Mutations in an antibody Fv directed at a Paenibacillus acetyltransferase

The target is a GNAT family N-acetyltransferase from Paenibacillus.

Target sequence: MQIQNENGRFFVANDGKDLAEITYSLDKEAGELVIDHTRVSEELRGQGTGQELVRAVVDKARNENLKIVPVCSYAAHQFEKHPEYKDVLSGNTGGRA

Starting Fv, with VH and VL each numbered sequentially: VH: QVQLVQSGAEVKKPGSSVKVSCKASGGTSSNYLISWVRQAPGQGLEWMGWITLRDGTTNYAQKFQGRVIITADESSNTAYMELNSLKSEDTAVYYCAKSYAFYKDSPFFGFGSEFRIWGQGTMVTVSS VL: DIVLTQTPLSLPVSLGDQASISCRSSQSVEGFLGLDGLHWYLQKPGQSPKLLIYKGSFRFSGVPDRFSGSGSGTDFTLKISRVEAEDLGVYFCSQSDEDGRSTFGAGTKLELK

This is the structural model for those sequences.
């Protein structure tokens, strides 16, 4: 599965059609990525694509020293399932030393 | 930059109503929870209620239930707070404030909704 | 409703002093993932409140590192390591419950002796 990135989103496309995406916005003053929406088409369901999209945003936050605000419910539940993401959760003390 | 700009000061008579506006700019309004908080002269802060701009869902403090109506106009990115049956003790500065609006099925719903951005405040004076 | 009790209500200081403000909640404000739903605001004279500390201990963007928050559960403290003139004003703690209802402490006025 090849995840692509362009301004404000990570996505999976085939033949010019988006099959899955996660969208975010950057709040530069707060140093935060706000996850707005996650969508996975029926063709990709059951393949872990949504989890990989959230991970891509988590990796971006780690690499750029940002925190995440998971407004999107899917992303919020991924933080529940993945305690290792807590280092980039906005308002959490469990950061990297 | 998210900014909240409120309507101007008002002087009202007891028994009347007031409607204060709060226009949001510089961000994605579907993610906004707009709260209304008031402060009587020399007093502390008192939460009145909130509205989610995404779907117009509201929640009111018990004290104001039946007197306050909070609405939104998505086309203008504006929230409104209307307070009815005004009394002299309603004299206060009325603030709007923005938090992120988590969905009801999110484990973050309701918790930790800190007021990140505040409007400049609107003075409402209720006098004879 | 969750009641927040701030002490002291008035805190006279000299510039350069350390200041400490307490906020106690009538119920635990611990939420999801152990985050505390307790926040601190400063209202300077003639201004709107501004967020200082959120979720118990995190400084909001642009807040100087002389401000720190600590505590958990029901007992929280805001500390200022060296008070400056721009820090004068009224400090409020706040919480939101699981229904999104908020309450505020009564405020602590930080003022010069």
């Amino acid at each position: 599965m090849q995840i692509q990135n362009e301004n404000g989103r990570f996505f999976v496309a085939n033949d010019g059609k988006d099959l899955a995406e996660i969208t975010y916005s950057l709040d530069k003053e707060a140093g935060e990525l706000v996850i707005d929406h996650t969508r996975v088409s029926e063709e990709l369901r059951g393949q872990g694509t949504g989890q990989e999209l959230v991970r891509a945003v988590v990796d971006k936050a780690r690499n750029e020293n940002l925190k995440i605000v998971p407004v999107c419910s899917y992303a919020a539940h991924q933080f529940e399932k993945h305690p290792e993401y807590k280092d980039v959760l906005s308002g959490n003390t469990g950061g990297r030393a | 930059q998210v900014q909240l700009v409120q309507s101007g000061a008002e002087v009202k008579k007891p028994g009347s109503s007031v409607k204060v506006s709060c226009k949001a700019s510089g961000g994605t309004s579907s993610n906004y929870l707009i709260s209304w908080v008031r402060q009587a002269p020399g007093q502390g802060l008192e939460w009145m209620g909130w509205i989610t701009l995404r779907d117009g869902t509201t929640n009111y403090a018990q004290k104001f239930q039946g007197r306050v109506i909070i609405t939104a106009d998505e086309s203008s990115n504006t929230a409104y707070m209307e307070l009815n049956s005004l009394k002299s003790e309603d004299t206060a500065v009325y603030y709007c404030a923005k938090s992120y609006a988590f969905y009801k099925d999110s484990p973050f719903f309701g918790f930790g909704s800190e007021f990140r951005i505040w409007g400049q405040g609107t003075m409402v004076t209720v006098s004879s | 409703d969750i009641v927040l009790t701030q002490t002291p209500l008035s805190l006279p200081v000299s510039l350069g002093d350390q200041a400490s403000i307490s906020c106690r909640s009538s119920q635990s404000v611990e939420g999801f993932l152990g985050l505390d739903g307790l926040h601190w605001y400063l209202q300077k004279p003639g201004q709107s409140p501004k967020l200082l500390i959120y979720k118990g201990s995190f400084r909001f963007s642009g807040v100087p590192d002389r401000f720190s928050g600590s505590g958990s559960g029901t007992d929280f403290t805001l500390k200022i390591s060296r008070v400056e003139a721009e820090d004068l004003g009224v400090y409020f703690c706040s919480q939101s419950d699981e229904d999104g209802r908020s309450t505020f402490g009564a405020g602590t006025k930080l003022e010069l002796k």

All structures are computer models, and their effects on binding are predicted rather than measured.

1. The VL G31D variant shows greatly reduced predicted binding. G31, in CDR-L1, makes no consistent contact with the target, yet with aspartate the complex cannot be modelled reliably. The loop may need the backbone freedom of glycine, or may tolerate the added charge poorly.

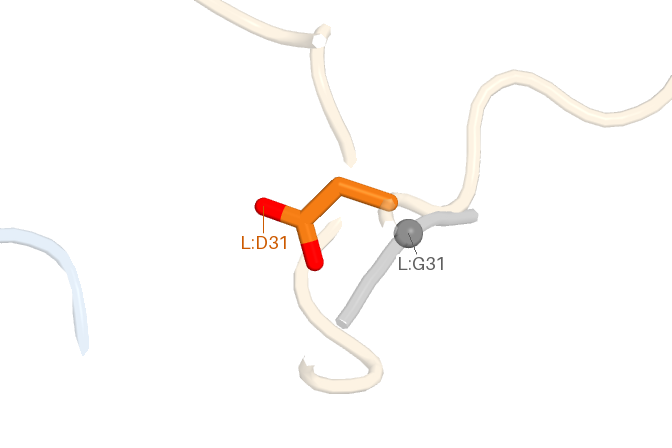
VL G31D overlaid on the parent complex, with the old side chain gray, the new orange, and no target residue (blue in these close-ups) near enough to appear. These views use one predicted model apiece and draw its polar contacts as dashes; only those that persist from model to model count as bonds in the text.

2. The computed outcome of VH A101R is a large loss of binding. A101, in CDR-H3, only grazes target V71, and arginine leaves the Fv without a reliable placement. A long, charged side chain probably fits badly between Y100 and F102, which both rest on the target.

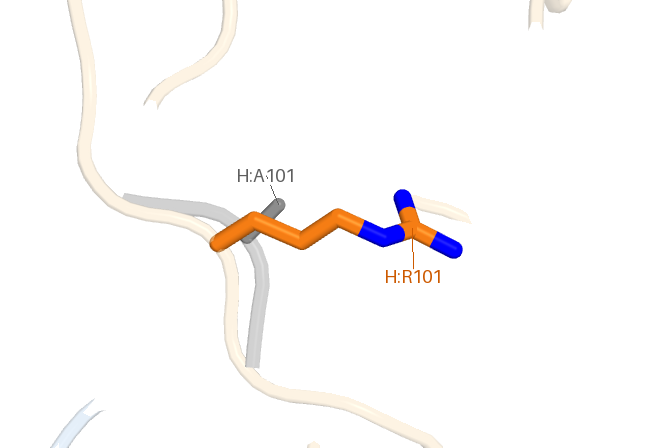
VH A101R, with no target residue close enough to draw.

3. VL S57N is predicted to leave binding essentially unchanged. Serine and asparagine alike only brush target T93, suggesting that this edge of CDR-L2 accepts either small polar residue. The starting design remains the parent sequence.

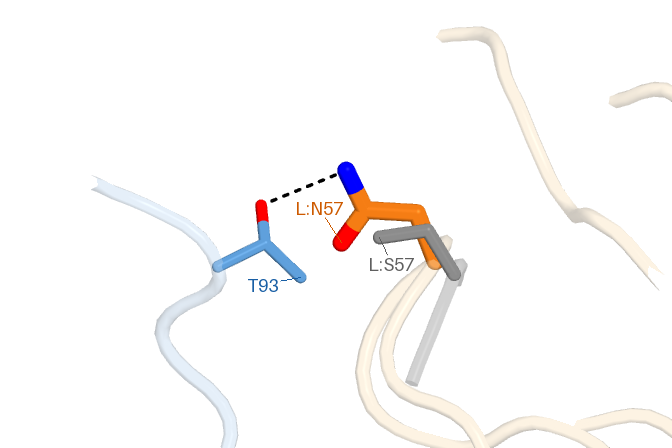
VL S57N beside target T93.

4. Following VH P107V, modelled binding is sharply reduced. P107, in CDR-H3, lies against A76 and H77 of a target helix, whereas the valine variant has no dependable binding arrangement. Valine is also small and nonpolar, so what is missing may be the ring of proline and its restraint on the backbone.

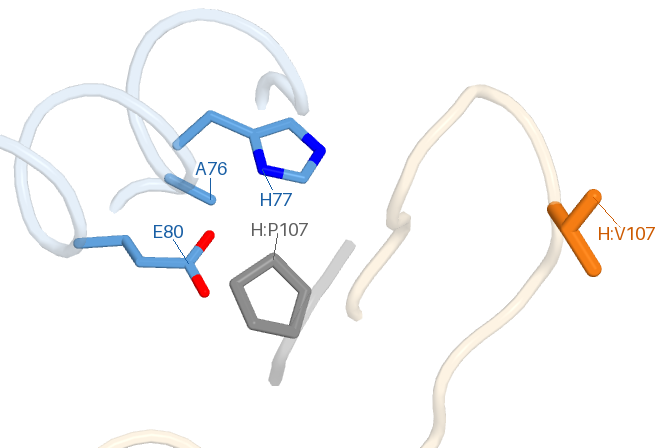
VH P107V overlaid on the parent complex, near target A76, H77 and E80.

5. With VH P107Y and VH F108L together, predicted affinity decreases greatly. P107 loses target A76 and H77, F108 loses target P70, A76 and L89, and neither replacement finds a lasting contact. The hydrogen bonds from VH N31 to target D36 and VH D105 to target S73 also disappear, despite a new salt bridge from VH K104 to target E80. Design 4 makes the loss of proline a plausible cause, but the mutations are not separated here.

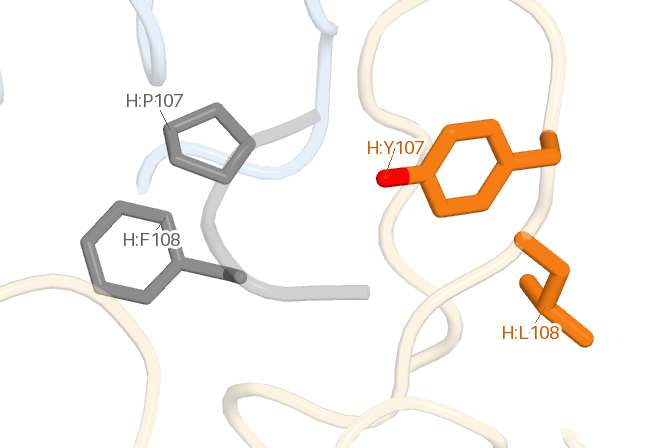
VH P107Y and F108L, with the parent overlaid on the new complex and no target residue within drawing range.

6. VH S113I is predicted to be a stronger binder than the parent sequence. Neither residue at this CDR-H3 position holds a contact with the target, so the effect appears indirect, perhaps through the shape of the loop. VH Y100 gains a hydrogen bond to target E32 while leaving target V71, and VH N31 trades its hydrogen bond to target D36 for packing against target V34. This design becomes the parent sequence.

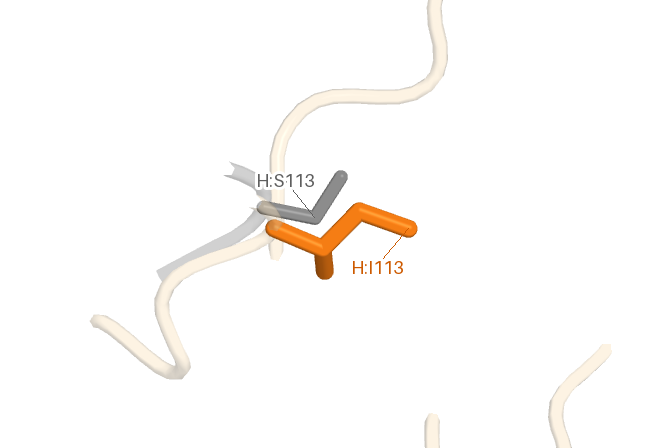
VH S113I, with no target residue nearby to draw.

7. The variant carrying VL F32L and VL S61Q shows about the same predicted binding. Leucine lies against target E80 as phenylalanine does. In CDR-L2, S61 hydrogen-bonds to the backbone of target E29, while the longer glutamine bonds to that of A30 and rests on both residues. Lost contacts, from VL L33 to target F79 and VL Y54 to target S90, may offset the gains. Neither mutation is kept.

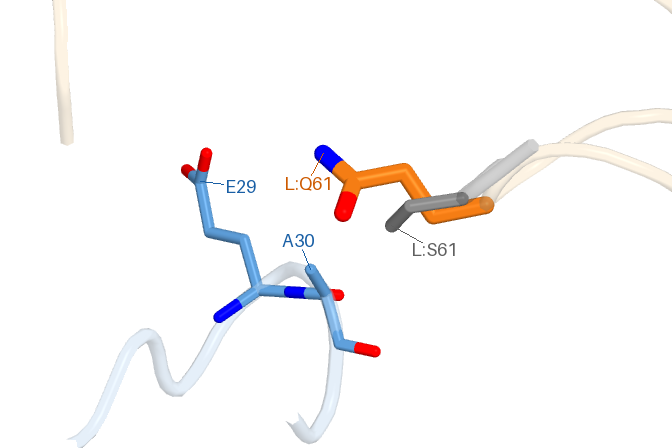
VL S61Q beside target E29 and A30.

8. The computed outcome of VL L33V with VL Y54R is no appreciable change. In CDR-L1, valine gives up the packing of L33 on target F79 and its backbone hydrogen bond to target K86. At framework position 54, arginine keeps the hydrogen bond to target S90 and exchanges packing on G91 for a salt bridge with E32. These effects may cancel, and the parent sequence stands.

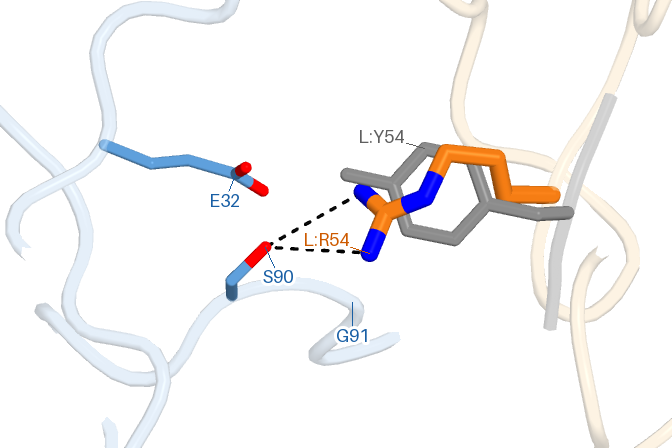
VL Y54R with target E32, S90 and G91.

9. VH F102I is predicted to weaken binding severely. The ring of F102, in CDR-H3, spans target V69, P70 and V71, whereas isoleucine reaches only V71. VH N31 recovers its hydrogen bond to target D36 but leaves V71. This nonpolar patch seems to need a broad, flat side chain, which branched isoleucine cannot supply.

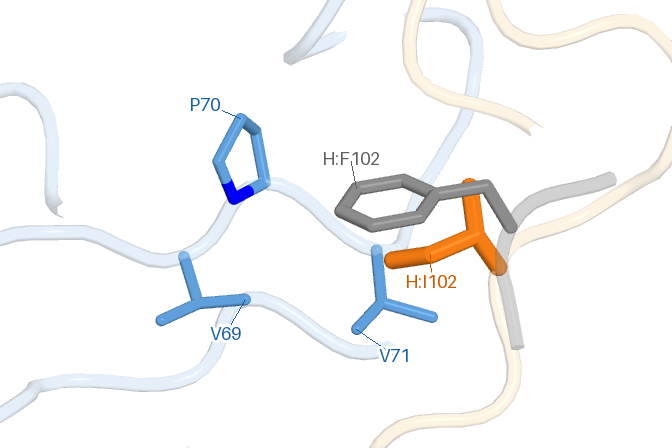
VH F102I against target V69, P70 and V71.

10. Following VH Y103F and VL L33G, modelled binding is essentially unaltered. Phenylalanine rests on target V71 as tyrosine does, suggesting that this CDR-H3 hydroxyl is dispensable. Glycine loses the contact with target F79 and the hydrogen bond to K86, perhaps compensated by VH F108 reaching F79 and VH P107 reaching target E80. The pair is not carried forward.

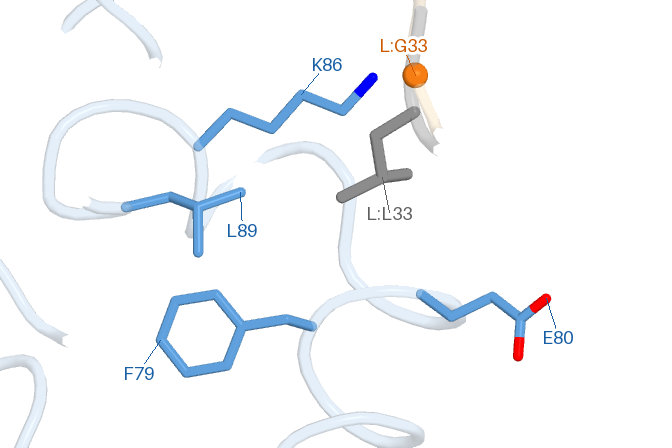
VL L33G near target F79, E80, K86 and L89.

11. With VH Y100I and VL L33P, predicted affinity decreases. Y100 hydrogen-bonds to target E32 and covers V34 and V69 on the target's strands, but isoleucine retains only V69. Proline keeps the backbone bond to target K86 while losing F79. Since other designs tolerate changes at VL 33, the tyrosine is the likelier source of the loss, although neither mutation is tested alone.

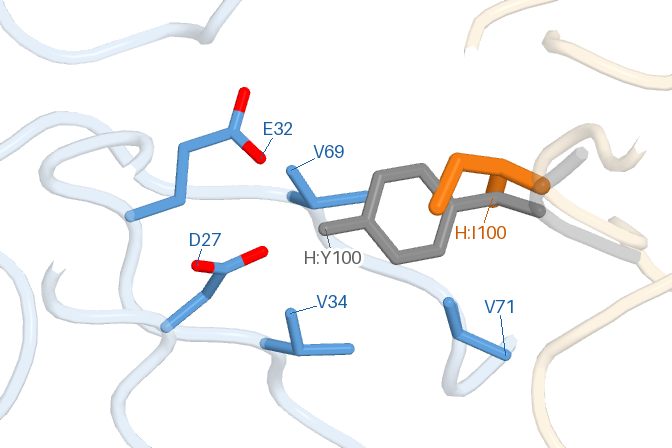
VH Y100I among target D27, E32, V34, V69 and V71.

12. VH P107I is predicted to be a much weaker binder than the parent sequence. Isoleucine does not hold the contacts of proline with target A76 and H77, and the Fv shifts on the target. VL L33 loses target F79 and K86, and VL S61 its hydrogen bond to target E29. As in designs 4 and 5, proline appears to help position the whole interface.

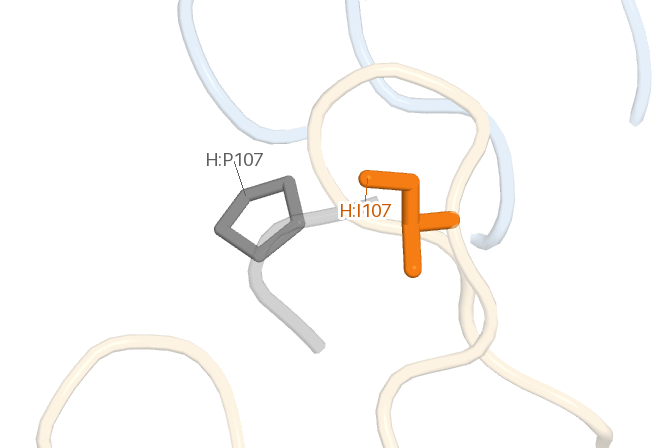
VH P107I, with the parent overlaid on the new complex and no target residue close enough to show.

13. The VH Y103G variant shows reduced predicted binding. The packing of tyrosine on target V71 disappears, and glycine only skims target S73. VH N31 regains its bond to target D36 and loses V34. Read with design 10, this suggests that the ring matters, though glycine may also loosen the loop.

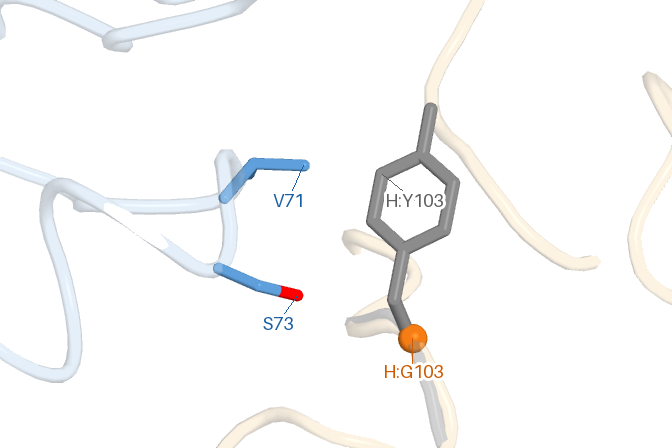
VH Y103G near target V71 and S73.

14. The computed outcome of VL F58N is an improvement in binding. In CDR-L2, F58 lies against G91 and T93 of a target loop. Asparagine gives up T93 but stays on G91 and hydrogen-bonds to its backbone, while VL Y54 loses its bond to target S90. A small amide plausibly suits this polar, glycine-rich stretch, where the backbone is accessible. The mutation joins VH S113I in the parent sequence.

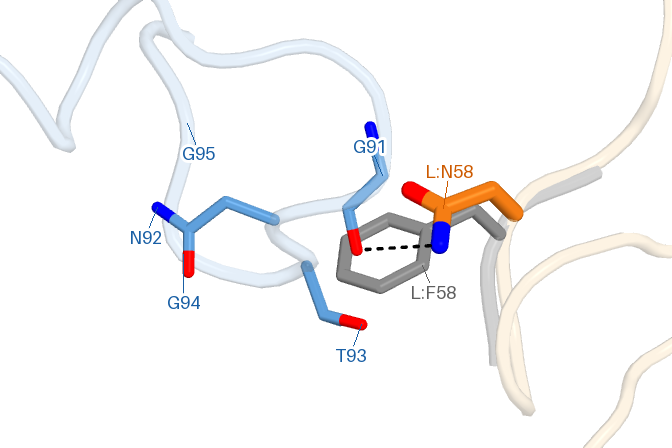
VL F58N beside the target loop from G91 to G95.

15. VH F108L with VL F32K is predicted to strengthen binding. Leucine keeps target P70 but releases A76 and L89, and lysine only brushes target E80, against which F32 rests. VH P107 gains E80, and VL S61 settles against target E29 as VH Q1 leaves it. Lysine may complement the acidic surface, but no salt bridge appears, and the contacts neither explain the gain well nor assign it to either mutation. Both enter the parent sequence.

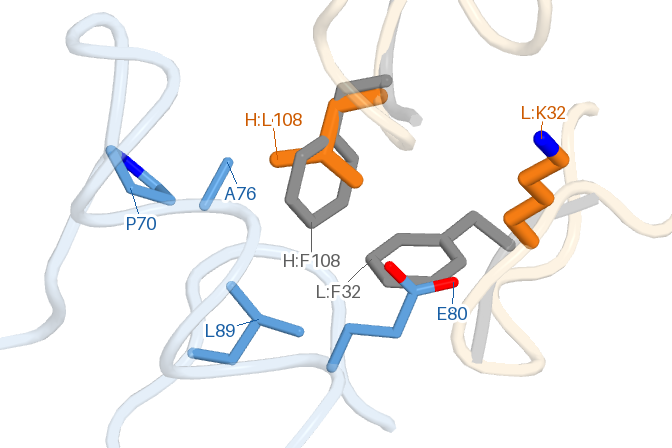
VH F108L and VL F32K with target P70, A76, E80 and L89.

16. Following VH A101I, modelled binding is reduced. Isoleucine grazes target V71 just as alanine does, and VH Y100 gains a hydrogen bond to target D27, so the contacts do not account for the loss. Together with design 2, the result suggests that this position needs a small side chain.

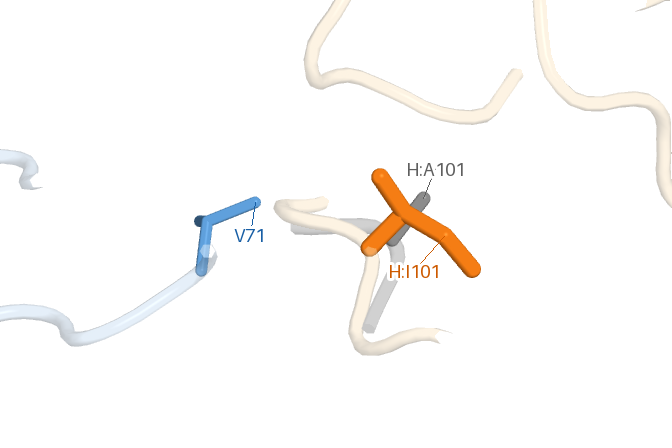
VH A101I beside target V71.

Design 15 is the best overall, combining VH F108L and S113I with VL F32K and F58N. Its interface is modelled with confidence, and its predicted binding is far better than that of the starting Fv.

Final sequence: VH: QVQLVQSGAEVKKPGSSVKVSCKASGGTSSNYLISWVRQAPGQGLEWMGWITLRDGTTNYAQKFQGRVIITADESSNTAYMELNSLKSEDTAVYYCAKSYAFYKDSPLFGFGIEFRIWGQGTMVTVSS VL: DIVLTQTPLSLPVSLGDQASISCRSSQSVEGKLGLDGLHWYLQKPGQSPKLLIYKGSNRFSGVPDRFSGSGSGTDFTLKISRVEAEDLGVYFCSQSDEDGRSTFGAGTKLELK

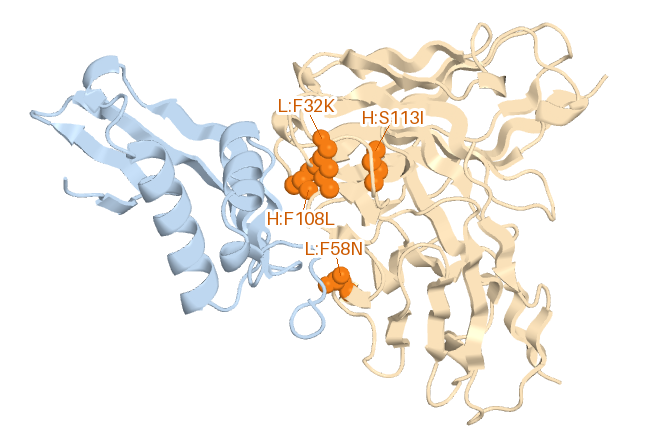
The final complex, with the target pale blue, the Fv pale orange and the mutated side chains as orange spheres.

The predictions favor an interface centred on CDR-H3, with aromatic VH Y100 and F102 covering the nonpolar patch of target V34, V69, P70 and V71, a small residue at VH 101 and a ring at VH 103. Proline is preferred at VH 107, against target A76, H77 and E80. With that proline present and lysine at VL 32, leucine serves at VH 108. Isoleucine is favored over serine at VH 113, apparently for indirect reasons.

Polar groups surround this core. Asparagine at VL 58 suits the backbone of target G91. In the final model VH D105 also hydrogen-bonds to target S73, and VH R116 and VL D36 form salt bridges with target E32 and R96 respectively, although these positions are not varied. VL 33, 54, 57 and 61 appear more permissive, on evidence drawn mostly from paired mutations. The predictions argue against replacing VH P107, enlarging VH A101, removing the rings at VH 102, 103 and probably 100, or introducing aspartate at VL 31.